# Side-chain edits in a minibinder against a bacterial Rieske domain

The target is a bacterial Rieske domain-containing protein, from a family known for iron–sulfur clusters that transfer electrons.

Target sequence: MDDFVKVATVAEIPVGRMKTVMVGGKRVAVANVDGEFFAIDDVCSHEECSLGSEGYLDGNVVICGCHGSNFDVTTGKVLSLPAPTDVTSYQTKVENGNIFVKL

Starting sequence of the 93-residue minibinder: GGNYTLAEFDAIVAELRKPVEREYRQHVRFIRANYDLLDAEIRARARAFNRAHARLYELMNARDPASIDEQRQLLRDMRRYLDEIRALVAAKQ

The predicted pose of the binder on its target:
């Protein structure tokens, strides 16, 4: 049995946009990159700013709104300082216009 | 210029950090508020702003007193790029 949780509809997250959602009490940023959905921890590893609600996407790069840390939204890998570490990425799927995330 | 003691350098950087952080937050707020208007030219300017900001933080963390003039120039570059972004967006309205 998959532990996927519905977090949003596809319509709620237009291409090139992100949304912060809650999955089991944990904040997760969900990004629409050219029609594919990716999910990472919402909390920037530098100073805990929200990536989904205070950052923006440039392609597959999430740009943190506080101090400019970059992350690859497809892997969670840190791409730039000042963030010291990667954030976790999570599996996603889309079924019948609904987006699901697995912790 | 660049004959600063490390203590003088730290004090200068502490004061410089305030406008750097302010400019960065203004930039991100402006991009987010105008997301649907961002064309390739505006996005190129935003990337240039972000590169200047990243280099500035790198220099602050390296704590090399010889970098103060470059840090000041990078802040001026950030301001110029943001002004250019604002002008390009305004031209679409």
């Amino acid at each position: 049995m998959d532990d996927f949780v519905k977090v949003a509809t596809v319509a709620e997250i237009p291409v090139g946009r992100m949304k912060t959602v809650m999955v089991g009490g944990k904040r997760v940023a969900v990004a629409n990159v050219d029609g594919e959905f990716f999910a990472i921890d919402d909390v920037c590893s530098h100073e805990e700013c929200s990536l989904g609600s205070e950052g923006y996407l440039d392609g597959n790069v999430v740009i943190c709104g506080c101090h400019g840390s970059n992350f690859d939204v497809t892997t969670g890998k840190v791409l730039s300082l000042p963030a010291p570490t990667d954030v976790t990425s999570y599996q996603t799927k889309v079924e019948n216009g609904n987006i699901f995330v697995k912790l | 210029g660049g004959n600063y003691t490390l203590a003088e350098f730290d004090a200068i950087v502490a004061e410089l950090r305030k406008p750097v952080e302010r400019e960065y937050r203004q930039h991100v707020r402006f991009i987010r508020a105008n997301y649907d208007l961002l064309d390739a030219e505006i996005r190129a300017r935003a990337r240039a702003f972000n590169r200047a900001h990243a280099r500035l933080y790198e220099l602050m963390n390296a704590r090399d007193p010889a970098s103060i003039d470059e840090q000041r120039q990078l802040l001026r570059d950030m301001r110029r790029y943001l002004d250019e972004i604002r002008a390009l967006v305004a031209a679409k309205q």

The site on the target combines strand residues, including R17, Y56, L57, D58, I63 and C64, with loop segments spanning G52 to G55, G65 to H67 and S80 to P82. The binder faces it with helices 1 and 2. All structures and binding effects here are computed predictions, not measurements. Each mutant is made from and compared with the template, the best design so far, which is initially the starting sequence.

## Y to R at position 24

On helix 1, binder Y24 hydrogen-bonds to the backbone of target C64 and lies against target G65 to G68. Once it becomes arginine, the predicted interaction stays about as strong as in the template, which is retained.

R24 keeps the C64 bond and adds others to target N70 and the G68 backbone, while binder E21 loses its hold on target H67. These gains and losses may offset each other.

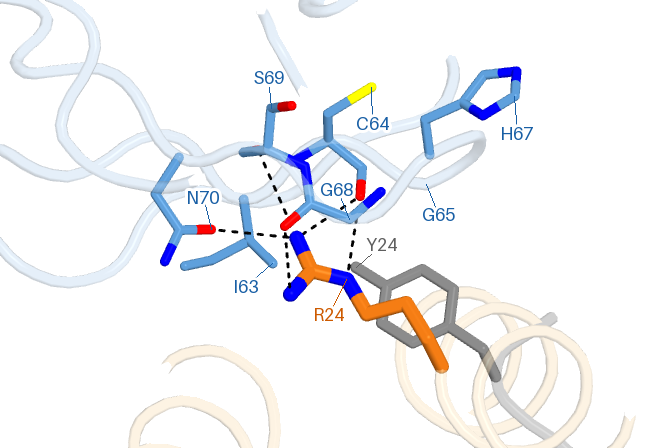
Y to R at position 24, with the old side chain gray, the new one orange and target residues, including C64, H67, G68 and N70, blue. In every panel, a dashed line is a polar contact in that particular model; a bond that most other predictions lack is treated as absent in the text.

## N to L at position 50

Binder N50, on helix 2, hydrogen-bonds to target Y56. With leucine here, the prediction is essentially no change from the template, and the edit is not kept.

L50 rests against target I63, and binder H27 now bonds to Y56, which may compensate for the missing amide.

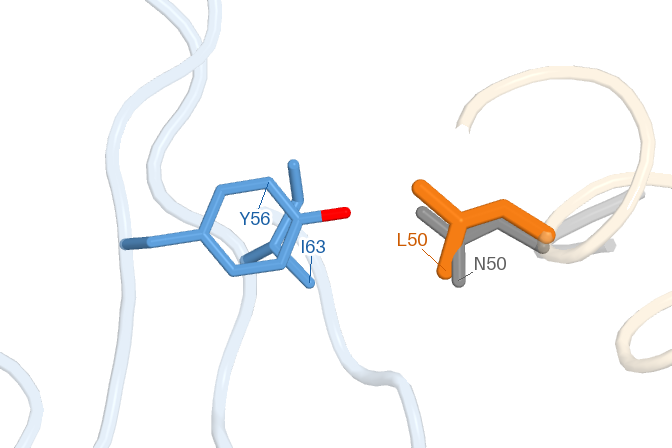
N to L at position 50, beside target Y56 and I63.

## R to P at position 47

Binder R47 forms a salt bridge from helix 2 to target D58. With proline introduced, predicted affinity falls sharply, and the template stands.

The mutant cannot be placed reliably on the target, so its contacts are unknown. Proline has neither a positive charge nor a backbone amide hydrogen, so it probably disturbs the helix as well as removing the bridge.

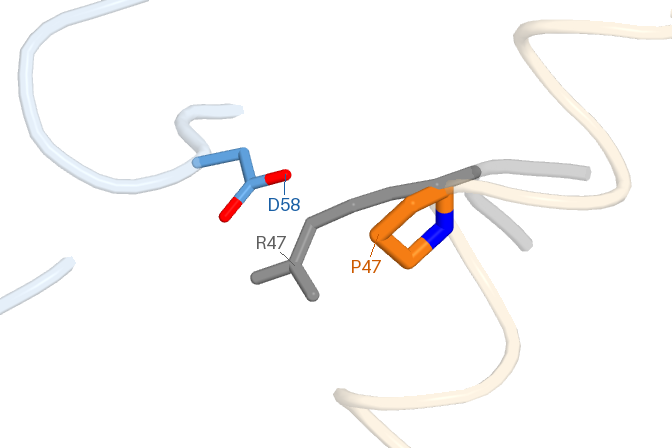
R to P at position 47, with target D58.

## R to K at position 43

One turn earlier, binder R43 also forms a salt bridge with target D58. The lysine mutant and the template are predicted to bind about equally, so arginine stays.

K43 makes no lasting contact with the target. This bridge therefore seems dispensable, at least while the position remains positive and binder R47 is present.

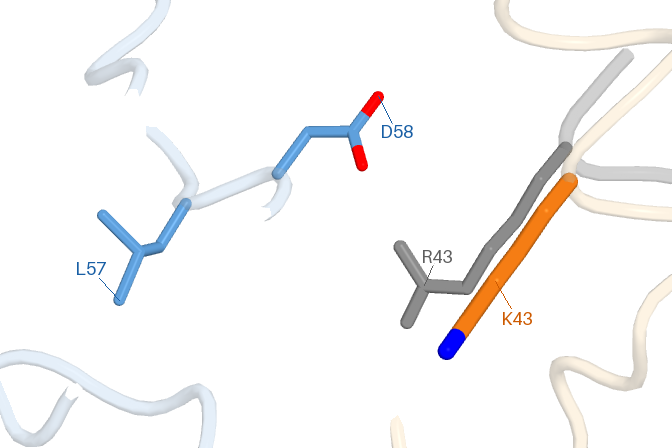
R to K at position 43, near target L57 and D58.

## H to N at position 53

Binder H53, on helix 2, leans against target H67. Once asparagine replaces it, the modelled interaction is strengthened, and this mutant becomes the template.

N53 hydrogen-bonds to the backbone of target H67, and binder Y57 and E58 now reach target L81. The compact amide plausibly suits the loop backbone better than the ring does, letting this part of the helix settle closer.

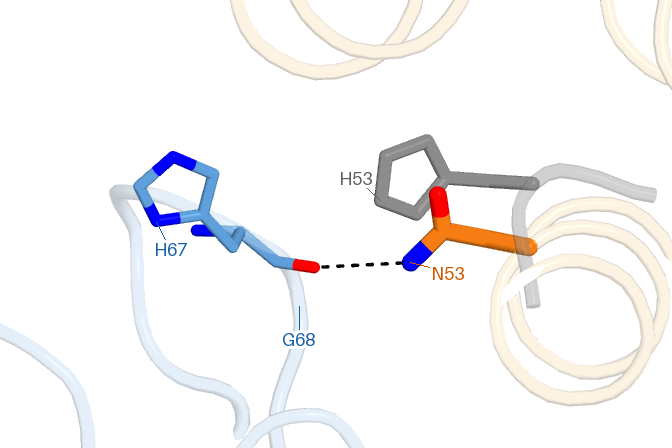
H to N at position 53, beside target H67 and G68.

## E to Y at position 58

In the new template, binder E58 on helix 2 touches target L81. Tyrosine here brings a regression in predicted binding and is not carried forward.

Y58 touches the same leucine, so the larger ring finds no new partner. The contacts do not explain the decline.

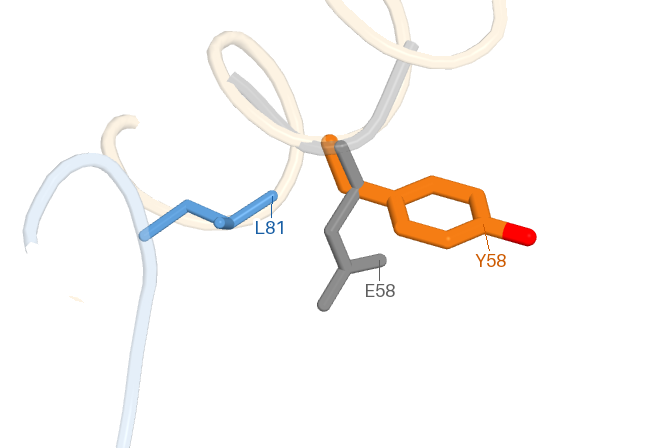
E to Y at position 58, with target L81.

## Y to F at position 57 and N to W at position 61

On helix 2, binder Y57 contacts target H67, L81 and P82, while binder N61 contacts L81. With phenylalanine and tryptophan introduced, computed affinity falls, and the template is unchanged.

F57 retains H67 and P82 but loses L81, which W61 still touches. The missing hydroxyl or the bulky indole could be responsible, but the two effects cannot be separated.

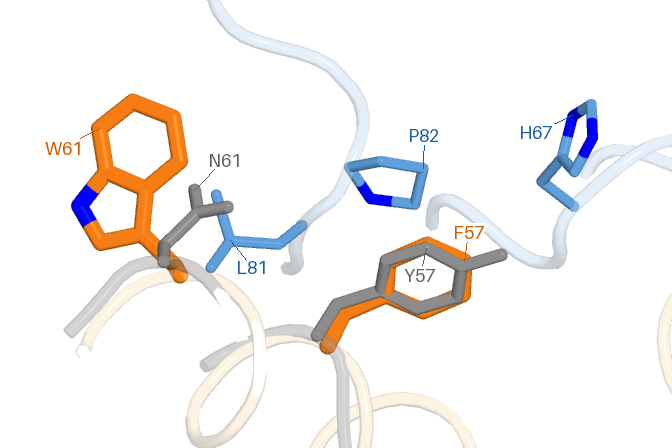
Y to F at position 57 and N to W at position 61, with target H67, L81 and P82.

## R to E at position 43

This edit reverses the charge of binder R43, the salt-bridge partner of target D58. Compared with the template, the mutant is predicted to bind far more weakly and is discarded.

E43 has no stable target contact. Binder Y35 also loses its hydrogen bonds to the backbone of target G16 and L57, and binder D36 loses its salt bridge to target R17. Since lysine gives up the D58 bridge without penalty, repulsion between the two carboxylates is the likelier cause.

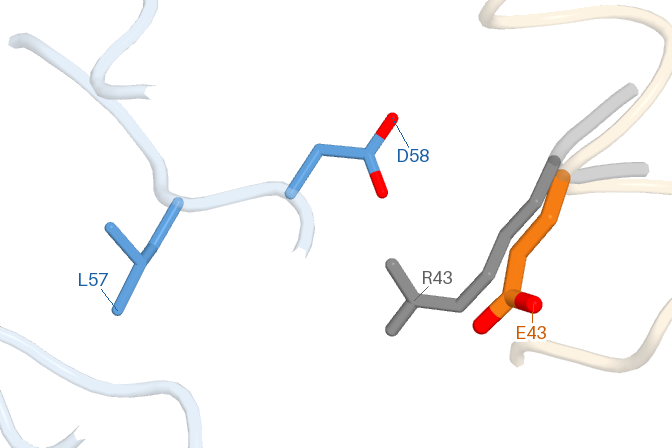
R to E at position 43, near target L57 and D58.

## N to D at position 50

Binder N50, which bonds to target Y56, is exchanged for an acid of similar shape. Once this edit is made, the predicted interaction is undermined, so asparagine remains.

D50 still bonds to Y56, as binder H27 now does, while binder Y57 loses target L81. Neutral leucine is tolerated here, which suggests that the cost lies in placing negative charge at the interface, on the helix facing target D58.

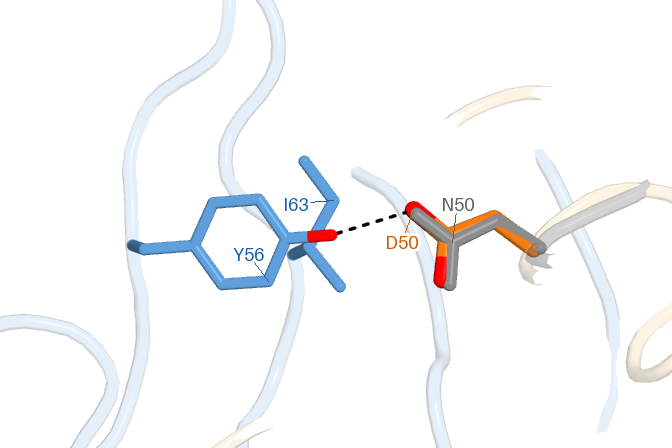
N to D at position 50, beside target Y56 and I63.

## R to W at position 25

Binder R25, on helix 1, only grazes target G65 and C66. The tryptophan mutant is a step down from the template in computed binding and is set aside.

W25 finds no consistent contact. Losing a positive charge near an acidic target may matter, but such marginal contacts offer no firm explanation.

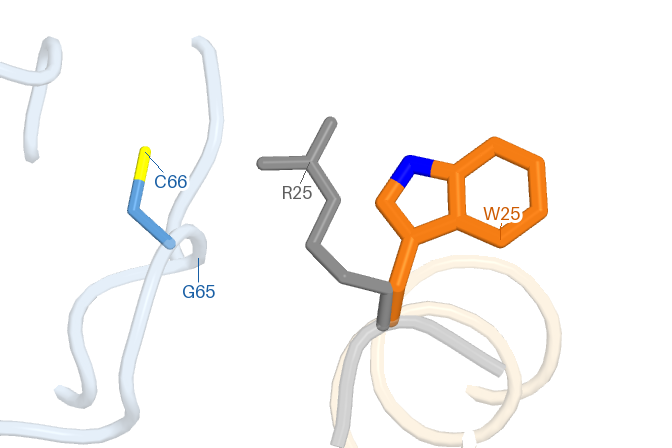
R to W at position 25, near target G65 and C66.

## Y to T at position 24

Binder Y24 still lies along target G65 to G68 and bonds to the C64 backbone. With threonine introduced, predicted affinity rises, and the mutant becomes the template.

T24 touches only target H67. Elsewhere, binder H27 gains a hydrogen bond to target Y56, and binder V28 and R32 settle against target G55 and S53, respectively. A side chain shorter than tyrosine or arginine may let the whole helix sit better, outweighing the local losses.

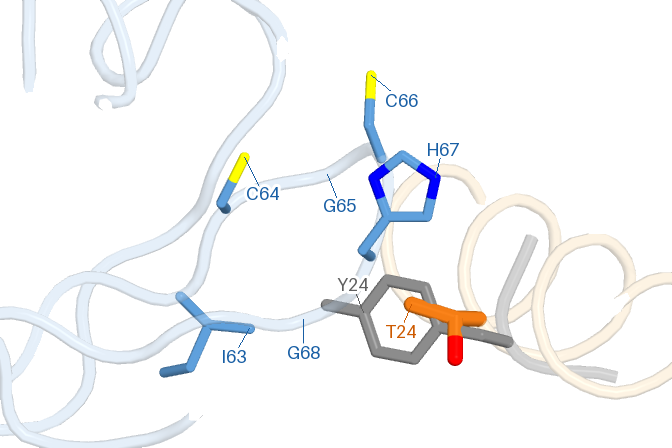
Y to T at position 24, with target I63 through G68.

## E to S at position 21 and I to S at position 31

On helix 1, binder E21 touches and hydrogen-bonds to target H67, while binder I31 rests on target Y56. The double mutant is expected to bind far more weakly than the template, which is kept.

No dependable bound arrangement emerges. Serine is probably too short to replace either contact, though the loss cannot be assigned to one edit.

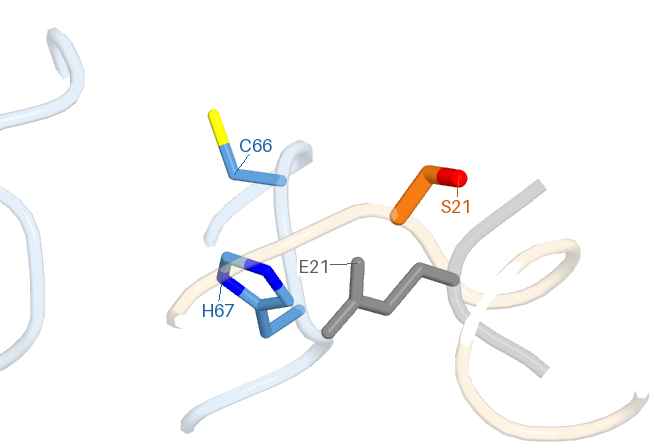
E to S at position 21, with target C66 and H67.

## T to Y at position 24 and R to E at position 32

Binder T24 touches target H67. Further along helix 1, R32 lies across target S53 to G55 and bonds to the backbone of S53 and G55. Once both edits are made, the modelled interaction is severely undermined, and neither is kept.

Y24 regains its earlier contacts, but E32 only brushes target R17, G55 and Y56. Binder V28 loses target G55 and Y56, and binder R25 loses target C66. Restoring tyrosine undoes a favorable edit, and glutamate, which cannot donate hydrogen bonds to backbone carbonyls, may add to the cost. Its share is not isolated.

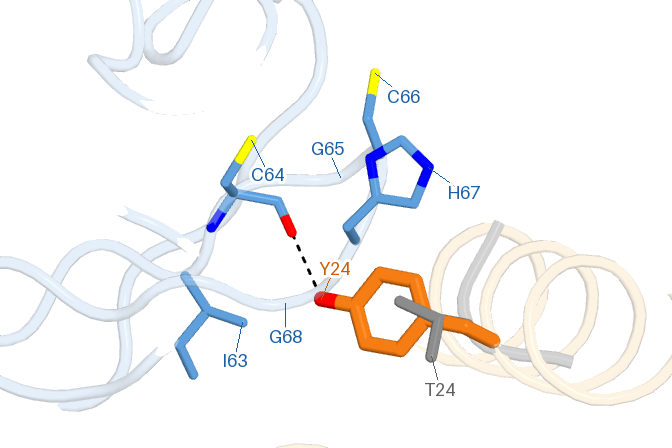
T to Y at position 24, with target I63 through G68.

## A to R at position 46 and N to L at position 61

On helix 2, binder A46 scarcely reaches target Y56, and binder N61 touches target L81. Together the edits give a regression in predicted binding, leaving the template in place.

R46 lies against target Y56 and forms a salt bridge with D58, and L61 keeps the L81 contact, but binder N50 loses target I63. Crowding by the arginine is possible, although either edit could carry the penalty.

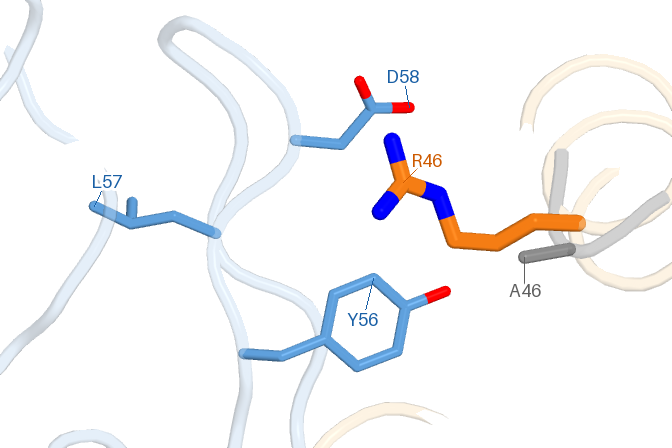
A to R at position 46, beside target Y56, L57 and D58.

## H to F at position 27

Binder H27, on helix 1, hydrogen-bonds to target Y56. With phenylalanine introduced, predicted affinity holds roughly steady, and histidine is retained.

F27 presses against Y56, while binder N50 leaves target Y56 and I63 to bond with target N70. The aromatic contact and the new bond appear to balance what is lost.

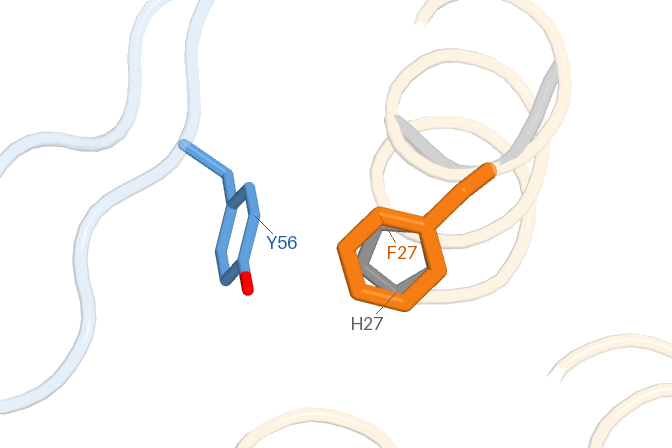
H to F at position 27, with target Y56.

## R to E at position 17 and I to M at position 31

On helix 1, the binder's own R17 has no persistent target contact, while I31 rests on target Y56. The double mutant is predicted to bind more tightly than the template and replaces it.

E17 likewise has no regular partner, and M31 keeps the Y56 contact. Binder H27 now also lies against Y56, and binder R43 bonds to the backbone of target L57. Flexible methionine may fit the ring better, but an indirect effect of the charge reversal cannot be excluded.

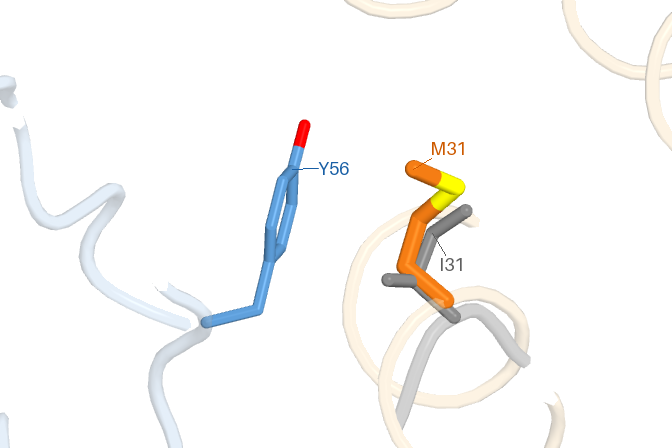
I to M at position 31, with target Y56.

## The final design and what the target favors

The last template is the best design overall, with a confidently modelled interface and far better predicted binding than the start. It carries R to E at position 17, Y to T at position 24, I to M at position 31 and H to N at position 53.

Final sequence: GGNYTLAEFDAIVAELEKPVERETRQHVRFMRANYDLLDAEIRARARAFNRANARLYELMNARDPASIDEQRQLLRDMRRYLDEIRALVAAKQ

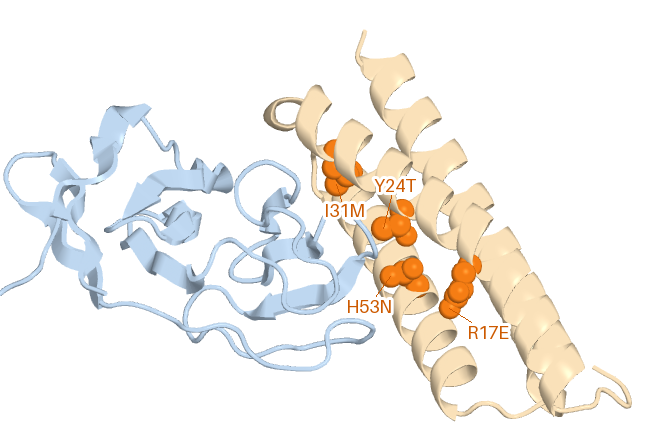
The final complex, with the target pale blue, the binder pale orange and the side chains that differ from the start as orange spheres.

On binder helix 1, the predictions favor a small threonine at position 24, which joins E21 against target H67. Target Y56 is met by hydrophobic side chains at binder positions 28 and 31 and by histidine or phenylalanine at 27, though methionine at 31 is supported only together with glutamate at 17. Binder R32 supplies hydrogen bonds to the backbone of target S53 and G55, and binder Y35 and D36 engage target R17.

On helix 2, they favor positive residues facing target D58, with arginine at 47 and arginine or lysine at 43. Position 50 is best kept neutral, and asparagine at 53 suits the backbone of target H67. Binder Y57, E58 and N61 cover the target's L81 and P82 patch.

The predictions disfavor proline at 47, acids at 43 or 50, tryptophan at 25 and tyrosine at 58. They also disfavor, as pairs, serines at 21 and 31, Y24 with E32, F57 with W61, and R46 with L61. Across the series, compatible charge and the fit of each whole helix appear to matter more than the contacts gained by any one side chain.